Designing a minibinder against bacterial glycine cleavage system H protein

The site on bacterial glycine cleavage system H protein posed a mixed chemical problem. Acidic side chains and threonines lay beside valines and a tyrosine, so a binder had to cover nonpolar surface while compensating polar groups for the water they lost. All structures and binding outcomes described here were computed, not measured.

Target sequence: MADVECPEDLRYTPEHGWVRAGQGLVRIGITAYAEGALGDIVYVALPRLGDRVEAGAVCGELESTTTVSDLYAPLSGVVTARNESLEGSPELVNSDPYGDGWVLEVRPDDPAAVEGLLDAAGYRASITRAG

Starting binder sequence: SLKREIRDLFRRRVETGEFPESDQKRIFGLILRYLEERGEPLSRREKQGMREIIFPEQDEEALREFLERRIFSQ

Computed backbone of the complex, before any changes:
């Protein structure tokens, strides 16, 4: 059994989002645990550039071959970028969840809110206890 | 175009009898995208029905009827 990858340089949510902060923006995706649980992603619905998202609220959706899952915003803010590659290659969420499989970039209302999210150890503990 | 891509994938299935997993995934994603762009997205129940048509048992007649009704209708 292989441990699920949880990069140490990211922050995480209980809803299986990851956050990479830098230069006043955050990049967001779903974890390897989440993409493994969902299976093959075939479509991703994302908010538009300039839309507001609210921490903990649904802001999009991921469709797999077997189910649909809501995408939750990890922080409140304004969408500054969408991963347009996912329209043609949604499988990037499965193959490279922490890299090319990213979904959104957001300018957070409060950049310091990233510090309140789970670190990798906390997230790994949460998915181990639940599984 | 998305519509042409959907038609080509379905035609390939009909002509060859083959519907590999890559085509199954592609056509489902294209259908969802096409209908979203037209402002006619499938409901969650309809999406679940489409998964059952495309993936495990692959019901060609049901897929043809859906495509004719929702995508190729005039």
């Amino acid at each position: 059994m292989a441990d699920v990858e949880c990069p140490e340089d990211l922050r995480y949510t209980p809803e299986h989002g990851w956050v990479r902060a830098g230069q006043g923006l955050v990049r967001i995706g779903i974890t390897a645990y989440a993409e493994g649980a969902l299976g093959d992603i075939v479509y991703v619905a994302l908010p538009r550039l300039g839309d507001r998202v609210e921490a903990g609220a649904v802001c999009g959706e991921l469709e797999s071959t077997t189910t649909v899952s809501d995408l939750y915003a990890p922080l409140s803010g304004v969408v500054t970028a969408r991963n347009e590659s996912l329209e043609g290659s949604p499988e990037l969420v499965n193959s490279d969840p922490y890299g090319d499989g990213w979904v959104l970039e957001v300018r957070p209302d409060d950049p310091a809110a990233v510090e309140g999210l789970l670190d990798a150890a906390g997230y790994r503990a949460s998915i181990t206890r639940a599984g | 175009s998305l519509k042409r891509e959907i038609r080509d994938l379905f035609r390939r299935r009909v002509e060859t009898g083959e519907f590999p997993e890559s085509d199954q995934k592609r056509i489902f994603g294209l259908i969802l995208r096409y209908l979203e762009e037209r402002g006619e997205p499938l409901s969650r129940r309809e999406k679940q029905g489409m998964r059952e048509i495309i993936f495990p048992e692959q019901d060609e007649e049901a897929l043809r009827e859906f495509l004719e009704r929702r995508i190729f209708s005039q």

The 74-residue binder faced the target with helices 2 and 3. Each mutant carried swaps in the binder and was compared with the parent sequence, the best design up to that point.

1. Phe28Asp, Leu32Phe, Lys47Arg and Arg51Val together ranked worse. On helix 3, Arg51 had paired with target Glu63 and hydrogen-bonded to the target backbone at Ser64 and Thr67. A valine side chain could do neither, and Asp28 put a charge where phenylalanine had covered target Val42. The mutant could not be placed reliably, so these causes were only inferred.

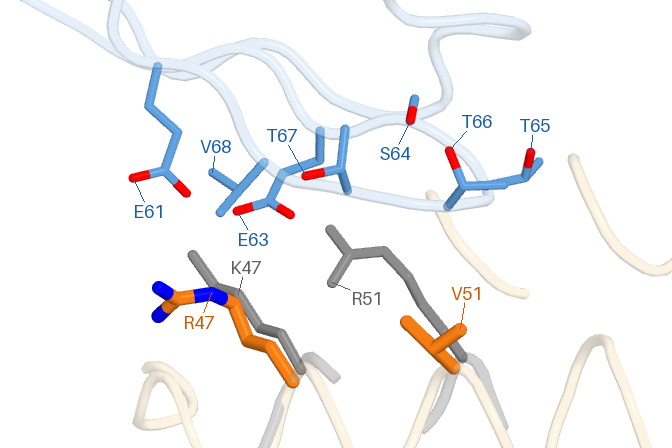
Arg51Val and Lys47Arg are overlaid on the parent pose near target Glu61 and Glu63, with old side chains gray, new ones orange and target residues blue. Throughout, dashed lines are the polar contacts of just the one model drawn; some don't hold up in repeat predictions, and the text doesn't count them.

2. Lys25Tyr, Gly29Leu, Arg51Phe and Phe55Trp were predicted to be harmful. Lys25, on helix 2, had formed a salt bridge with target Asp40 while lying against target Val42 and Thr65. No dependable pose emerged, perhaps because aromatic rings could not replace the charges of Lys25 and Arg51.

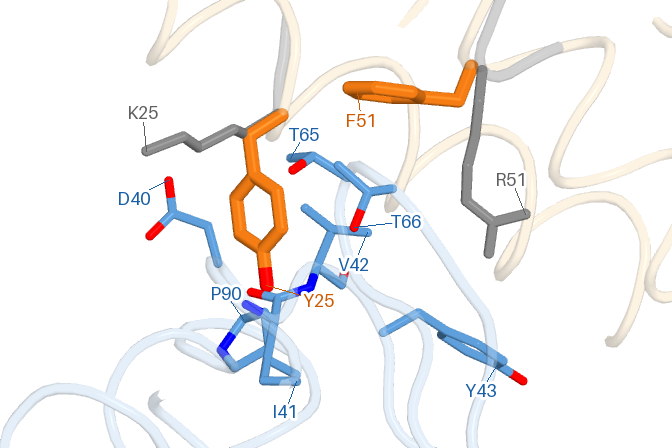
Lys25Tyr and Arg51Phe are overlaid on the parent pose near target Asp40, Val42 and Thr65.

3. The mutant with Arg26Gln, Leu32His, Glu36Gln and Arg51His ranked worse, and its placement was uncertain. Leu32 had rested against target Tyr43 and Glu63. Histidine may have been too polar there, or too short and weakly charged to stand in for Arg51.

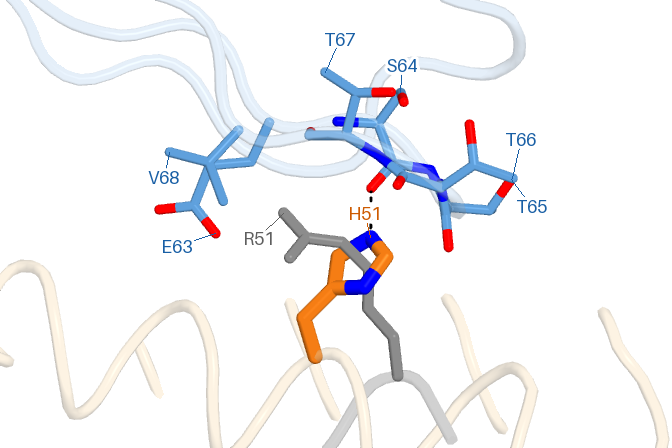
Arg51His is shown with target Glu63 through Val68.

4. Phe55Asn alone was predicted to be harmful. The ring on helix 3 had lain against target Thr65, and the small polar amide left no trustworthy pose. This suggested that nonpolar cover for that threonine mattered.

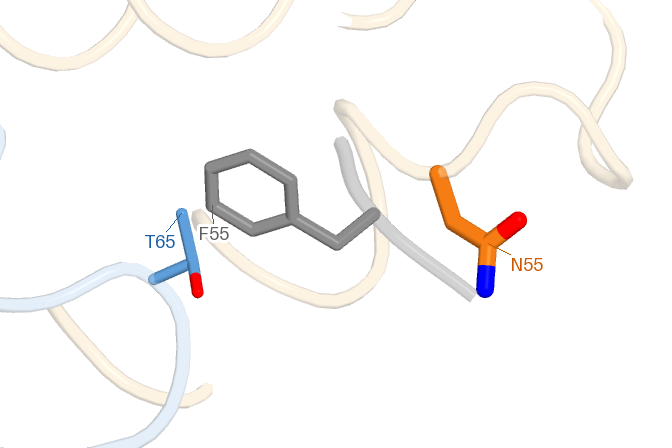
Phe55Asn is shown with target Thr65.

5. Phe28Leu, Arg33Gly and Glu36Tyr, all on helix 2, ranked better and gave the new parent sequence. Leu28 kept the contact with target Val42, and Tyr36 settled against target Tyr43 and Ala45, where glutamate had only grazed Tyr43. Arg51 added a hydrogen bond to the backbone of target Thr65. These gains apparently outweighed the lost salt bridges from Arg33 to target Glu87 and from Arg44 to target Asp70, although no swap was isolated.

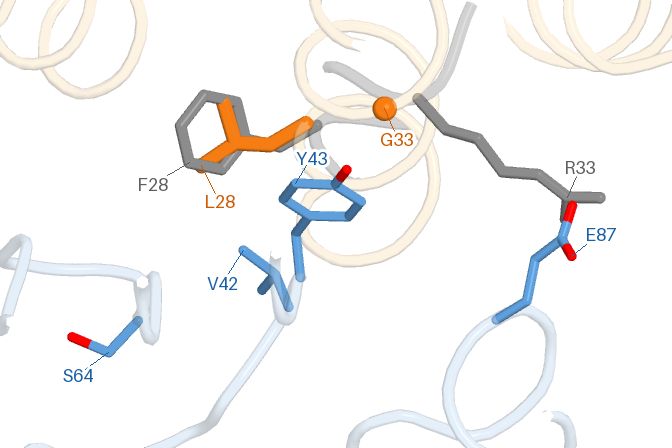
Arg33Gly and Phe28Leu are shown with target Val42, Tyr43 and Glu87.

6. With Lys25Glu, Lys47Ala, Arg51Pro and Phe55Leu, the mutant was expected to be a far weaker binder. Glutamate reversed the charge facing target Asp40, alanine removed the salt bridges from Lys47 to target Glu61 and Glu63, and proline risked distorting helix 3. Any of these might explain why no reliable complex was found.

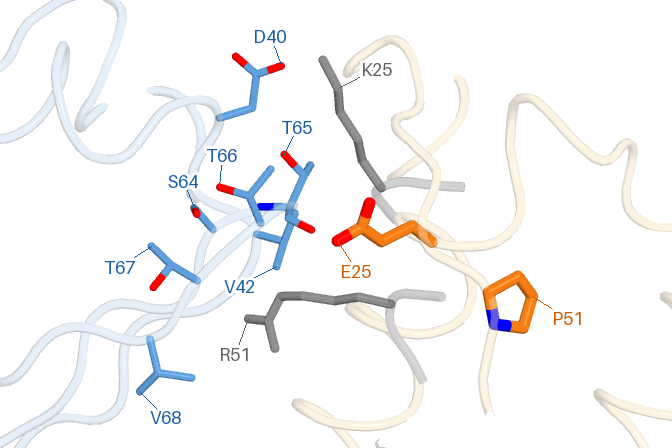
Arg51Pro and Lys25Glu are overlaid on the parent pose near target Asp40 and Thr65.

7. Lys25Asn, Glu37Tyr and Arg51Trp ranked far worse, with no convincing pose. Glu37 had only brushed target Tyr43, so the likelier cause was the loss of the positive partners for target Asp40 and Glu63.

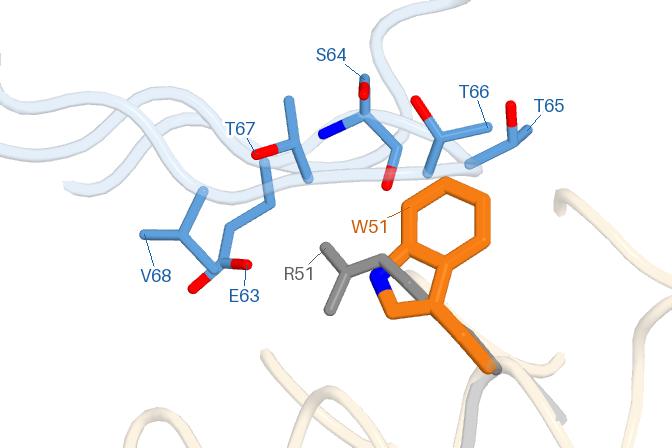
Arg51Trp is overlaid on the parent pose near target Glu63 through Val68.

8. Gly33Met, Lys47Ser and Glu60Arg were predicted to be very harmful. The binding geometry became uncertain even with Lys25 and Arg51 intact. Glu60, on helix 4, had made no lasting target contact, which pointed to the lost salt bridges of Lys47 or to new bulk near target Tyr43.

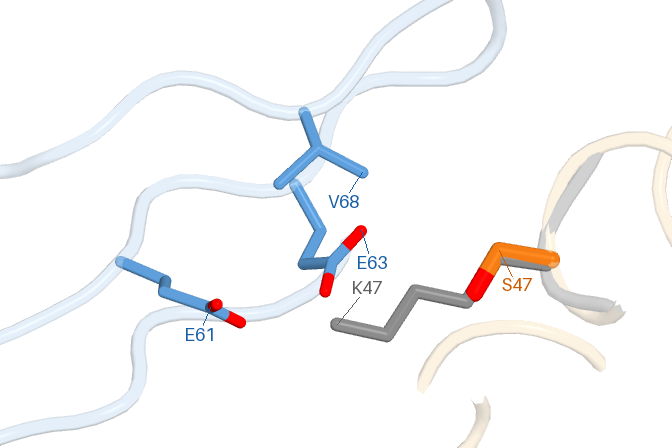
Lys47Ser is overlaid on the parent pose near target Glu61, Glu63 and Val68.

9. Leu35Phe alone was predicted to be helpful and was carried forward. Neither residue at this helix 2 position touched the target consistently, so the contacts did not explain the gain. The larger ring may have improved the binder's own packing.

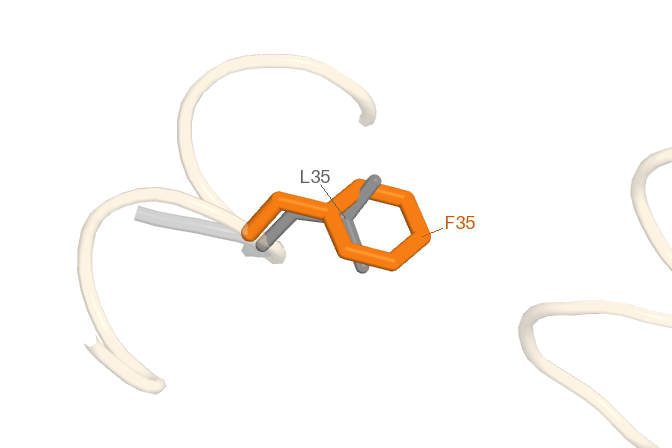
Leu35Phe is shown with no target residue close enough to draw.

10. Arg26Thr, Gly29Val, Glu37Ser and Arg51Thr ranked far worse and yielded no credible pose. Arg26 had hydrogen-bonded to the backbone of target Glu87, and threonine probably lacked the reach to replace either arginine. Removing the negative charge of Glu37 from beside target Glu87 did not compensate.

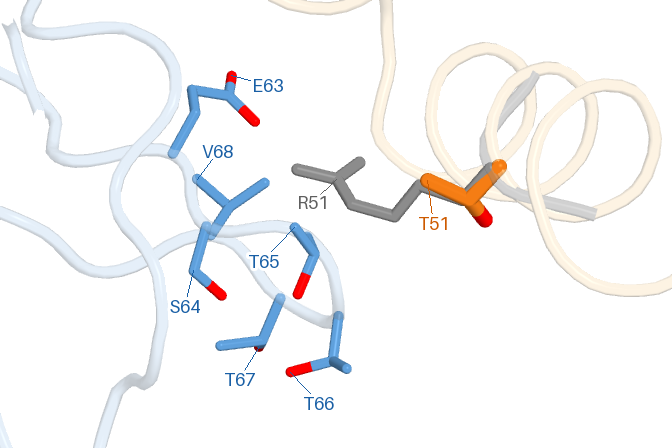
Arg51Thr is overlaid on the parent pose near target Glu63 through Val68.

11. The combination of Leu2Tyr, Glu21Asp and Leu28Ile was expected to make a weaker binder. Yet Tyr2, on helix 1, gained a hydrogen bond to target Glu87, Asp21 avoided the like-charge approach to target Asp40, and Ile28 still met target Val42. The contacts left this result unexplained.

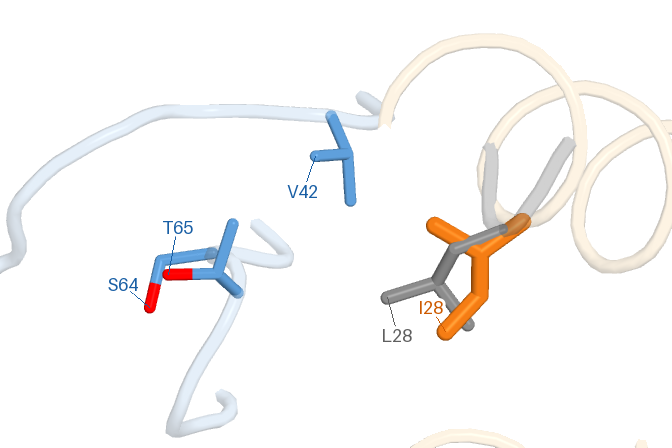
Leu28Ile is shown with target Val42, Ser64 and Thr65.

12. Lys25Val, Gly33Leu and Arg51Tyr were predicted to be very harmful, and the mutant could not be positioned with confidence. Neutral side chains again replaced the charges facing target Asp40 and Glu63. A tyrosine hydroxyl probably could not reproduce arginine's spread of hydrogen bonds to the target backbone.

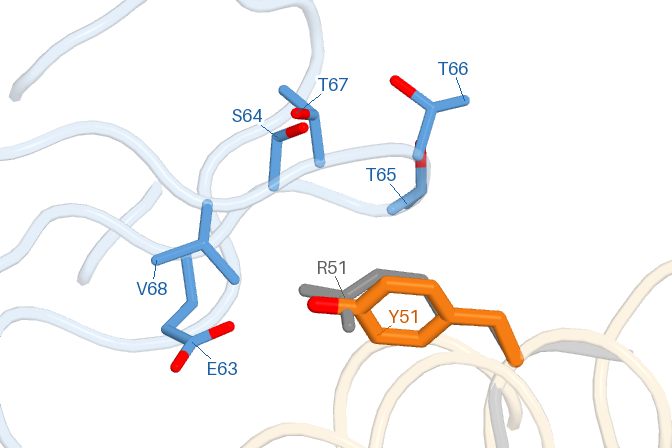
Arg51Tyr is overlaid on the parent pose near target Glu63 through Val68.

13. Arg45Glu was predicted to be harmless, ranking about the same, and the parent sequence was kept. This helix 3 position had no persistent target contact with either charge, which probably explained its tolerance.

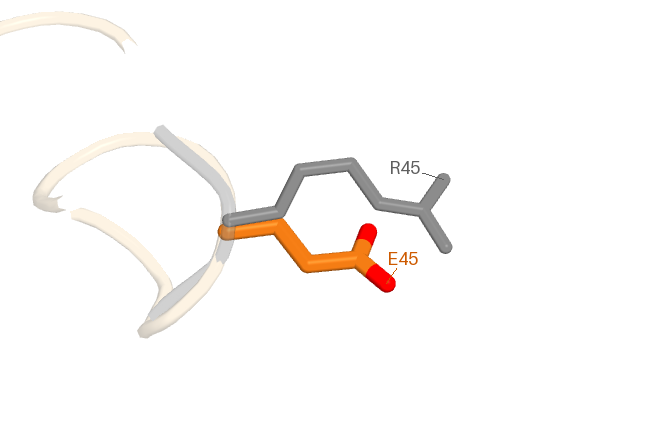
Arg45Glu is shown with no target residue close enough to draw.

14. Gln24Arg, Tyr34Phe, Glu40Ala and Arg45Glu ranked better, and all entered the parent sequence. These positions, spread over helix 2, the following loop and helix 3, made no stable target contact before or after. Leu32 lost its packing against target Tyr43, so the contacts offered no clear reason for the gain.

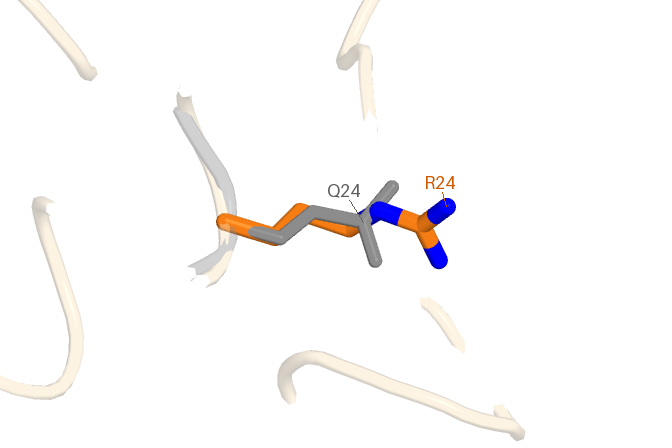
Gln24Arg is shown with no target residue close enough to draw.

15. Glu37Gly, Gln48Arg and Phe55Leu gave what was expected to be a much weaker binder. Leu55 still touched target Thr65 and Leu32 regained target Tyr43, but Arg48 found no partner and Arg51 lost its packing against target Thr67. Glycine may also have loosened helix 2, since these modest shifts hardly explained so large a drop.

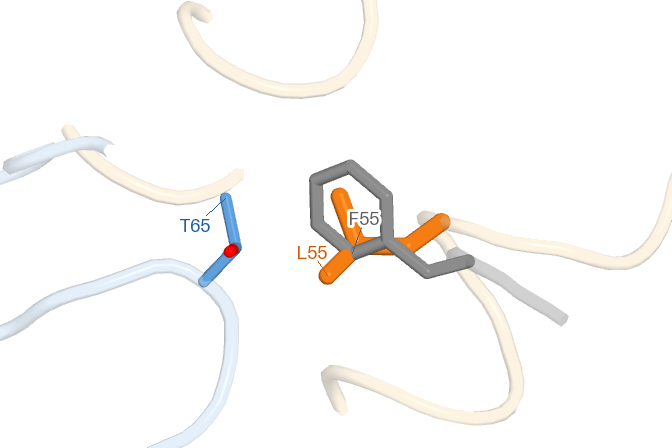
Phe55Leu is shown with target Thr65.

16. Glu37Asn, Gln48Tyr and Phe55Asn ranked worse. Tyr48 lay against target Thr67 and Val68 and hydrogen-bonded to the latter's backbone. However, Asn55 let go of target Thr65, Arg51 lost its hydrogen bond to target Thr67, and Tyr36 lost the packing it had by then acquired against target Glu61 and Glu63. The new contacts seemed not to repay those losses.

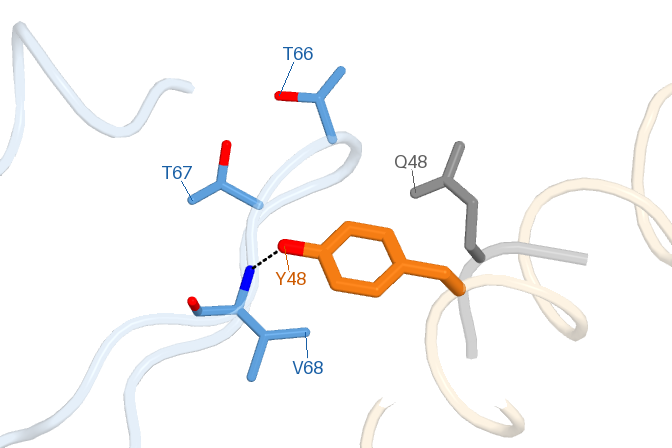
Gln48Tyr is shown with target Thr66, Thr67 and Val68.

17. Gly33Arg and Tyr36Glu, both returns to starting residues, were predicted to be very harmful. Arg33 recovered its salt bridge with target Glu87. But Tyr36 had covered target Tyr43 and Ala45 and hydrogen-bonded to target Glu61 and Glu63, whereas Glu36 kept only the Tyr43 contact. A neutral ring with a hydroxyl plausibly suited this partly nonpolar, partly acidic patch better than another carboxylate.

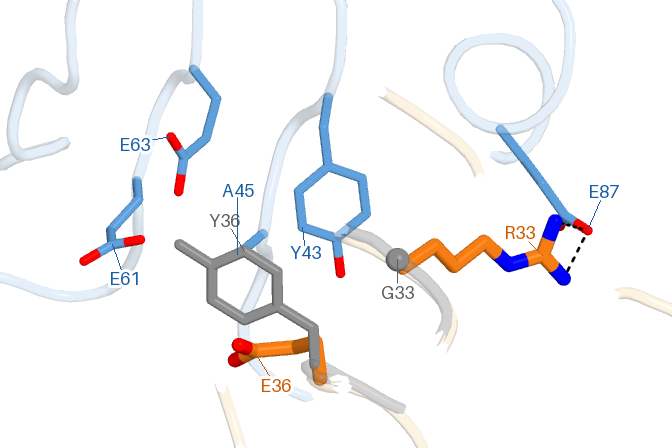
Tyr36Glu and Gly33Arg are shown with target Tyr43, Ala45, Glu61, Glu63 and Glu87.

18. With Ser22Glu on helix 2 and Pro56Gly on helix 3, the mutant was expected to be a stronger binder and became the parent sequence. Neither position engaged the target steadily before or after, so the contacts gave no explanation. An effect on the binder's own helices was possible.

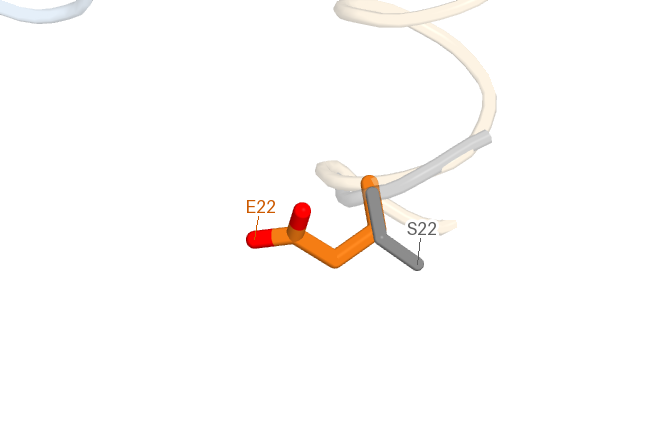
Ser22Glu is shown with no target residue close enough to draw.

19. Lys25Arg, Arg26Gln, Leu28Phe and Leu32Glu ranked far worse, leaving no reliable pose. Position 25 kept its charge, and phenylalanine had fitted position 28 in the starting binder. A plausible cause was the new carboxylate where Leu32 had touched target Glu63, although the hydrogen bond from Arg26 to target Glu87 was also at risk.

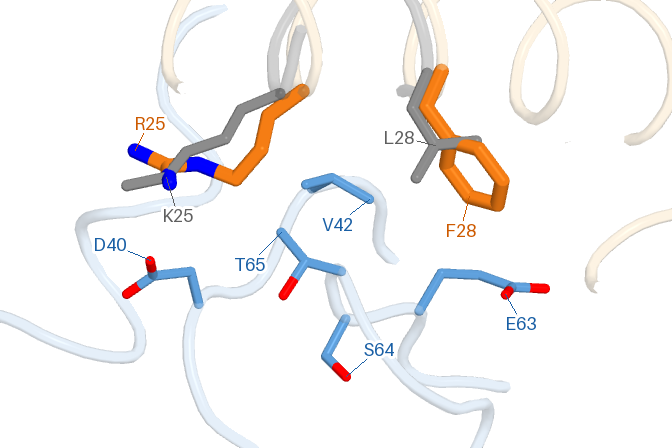
Lys25Arg and Leu28Phe are overlaid on the parent pose near target Asp40, Val42 and Thr65.

The best design was mutant 18, which ranked far better than the starting binder and had a confidently predicted interface. It carried Ser22Glu, Gln24Arg, Phe28Leu, Arg33Gly, Tyr34Phe, Leu35Phe, Glu36Tyr, Glu40Ala, Arg45Glu and Pro56Gly.

Final binder sequence: SLKREIRDLFRRRVETGEFPEEDRKRILGLILGFFYERGAPLSREEKQGMREIIFGEQDEEALREFLERRIFSQ

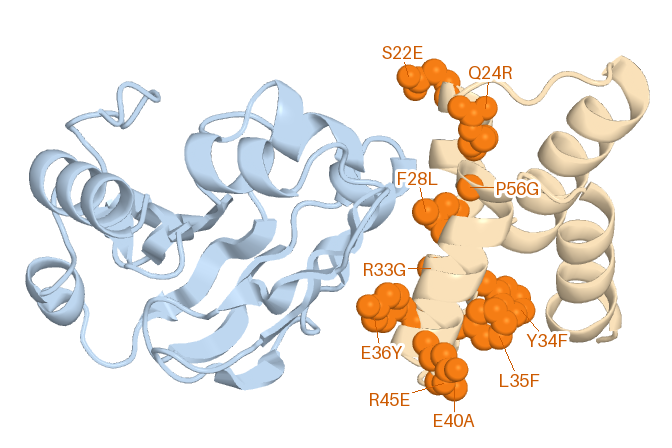
The final complex is shown with the target pale blue, the binder pale orange and side chains that differ from the start as orange spheres.

The predictions favored positive side chains aimed at the target's acids: Lys25 at target Asp40, Lys47 at target Glu61 and Glu63, and Arg51 at target Glu63 and the adjoining backbone. Every mutant that replaced one of them ranked worse, though each also carried other swaps. Around these charges, the predictions favored nonpolar cover from Leu28 on target Val42, Leu32 along target Glu63 and Phe55 on target Thr65, with Tyr36 offering both a ring and a hydrogen-bond donor. Swaps away from the interface, such as Leu35Phe, could also help. The predictions argued against a small polar residue at binder position 55, against combinations that put acids at binder positions 25, 28, 32 or 36, and against adding contacts at the expense of those made by Tyr36, Arg51 and Phe55.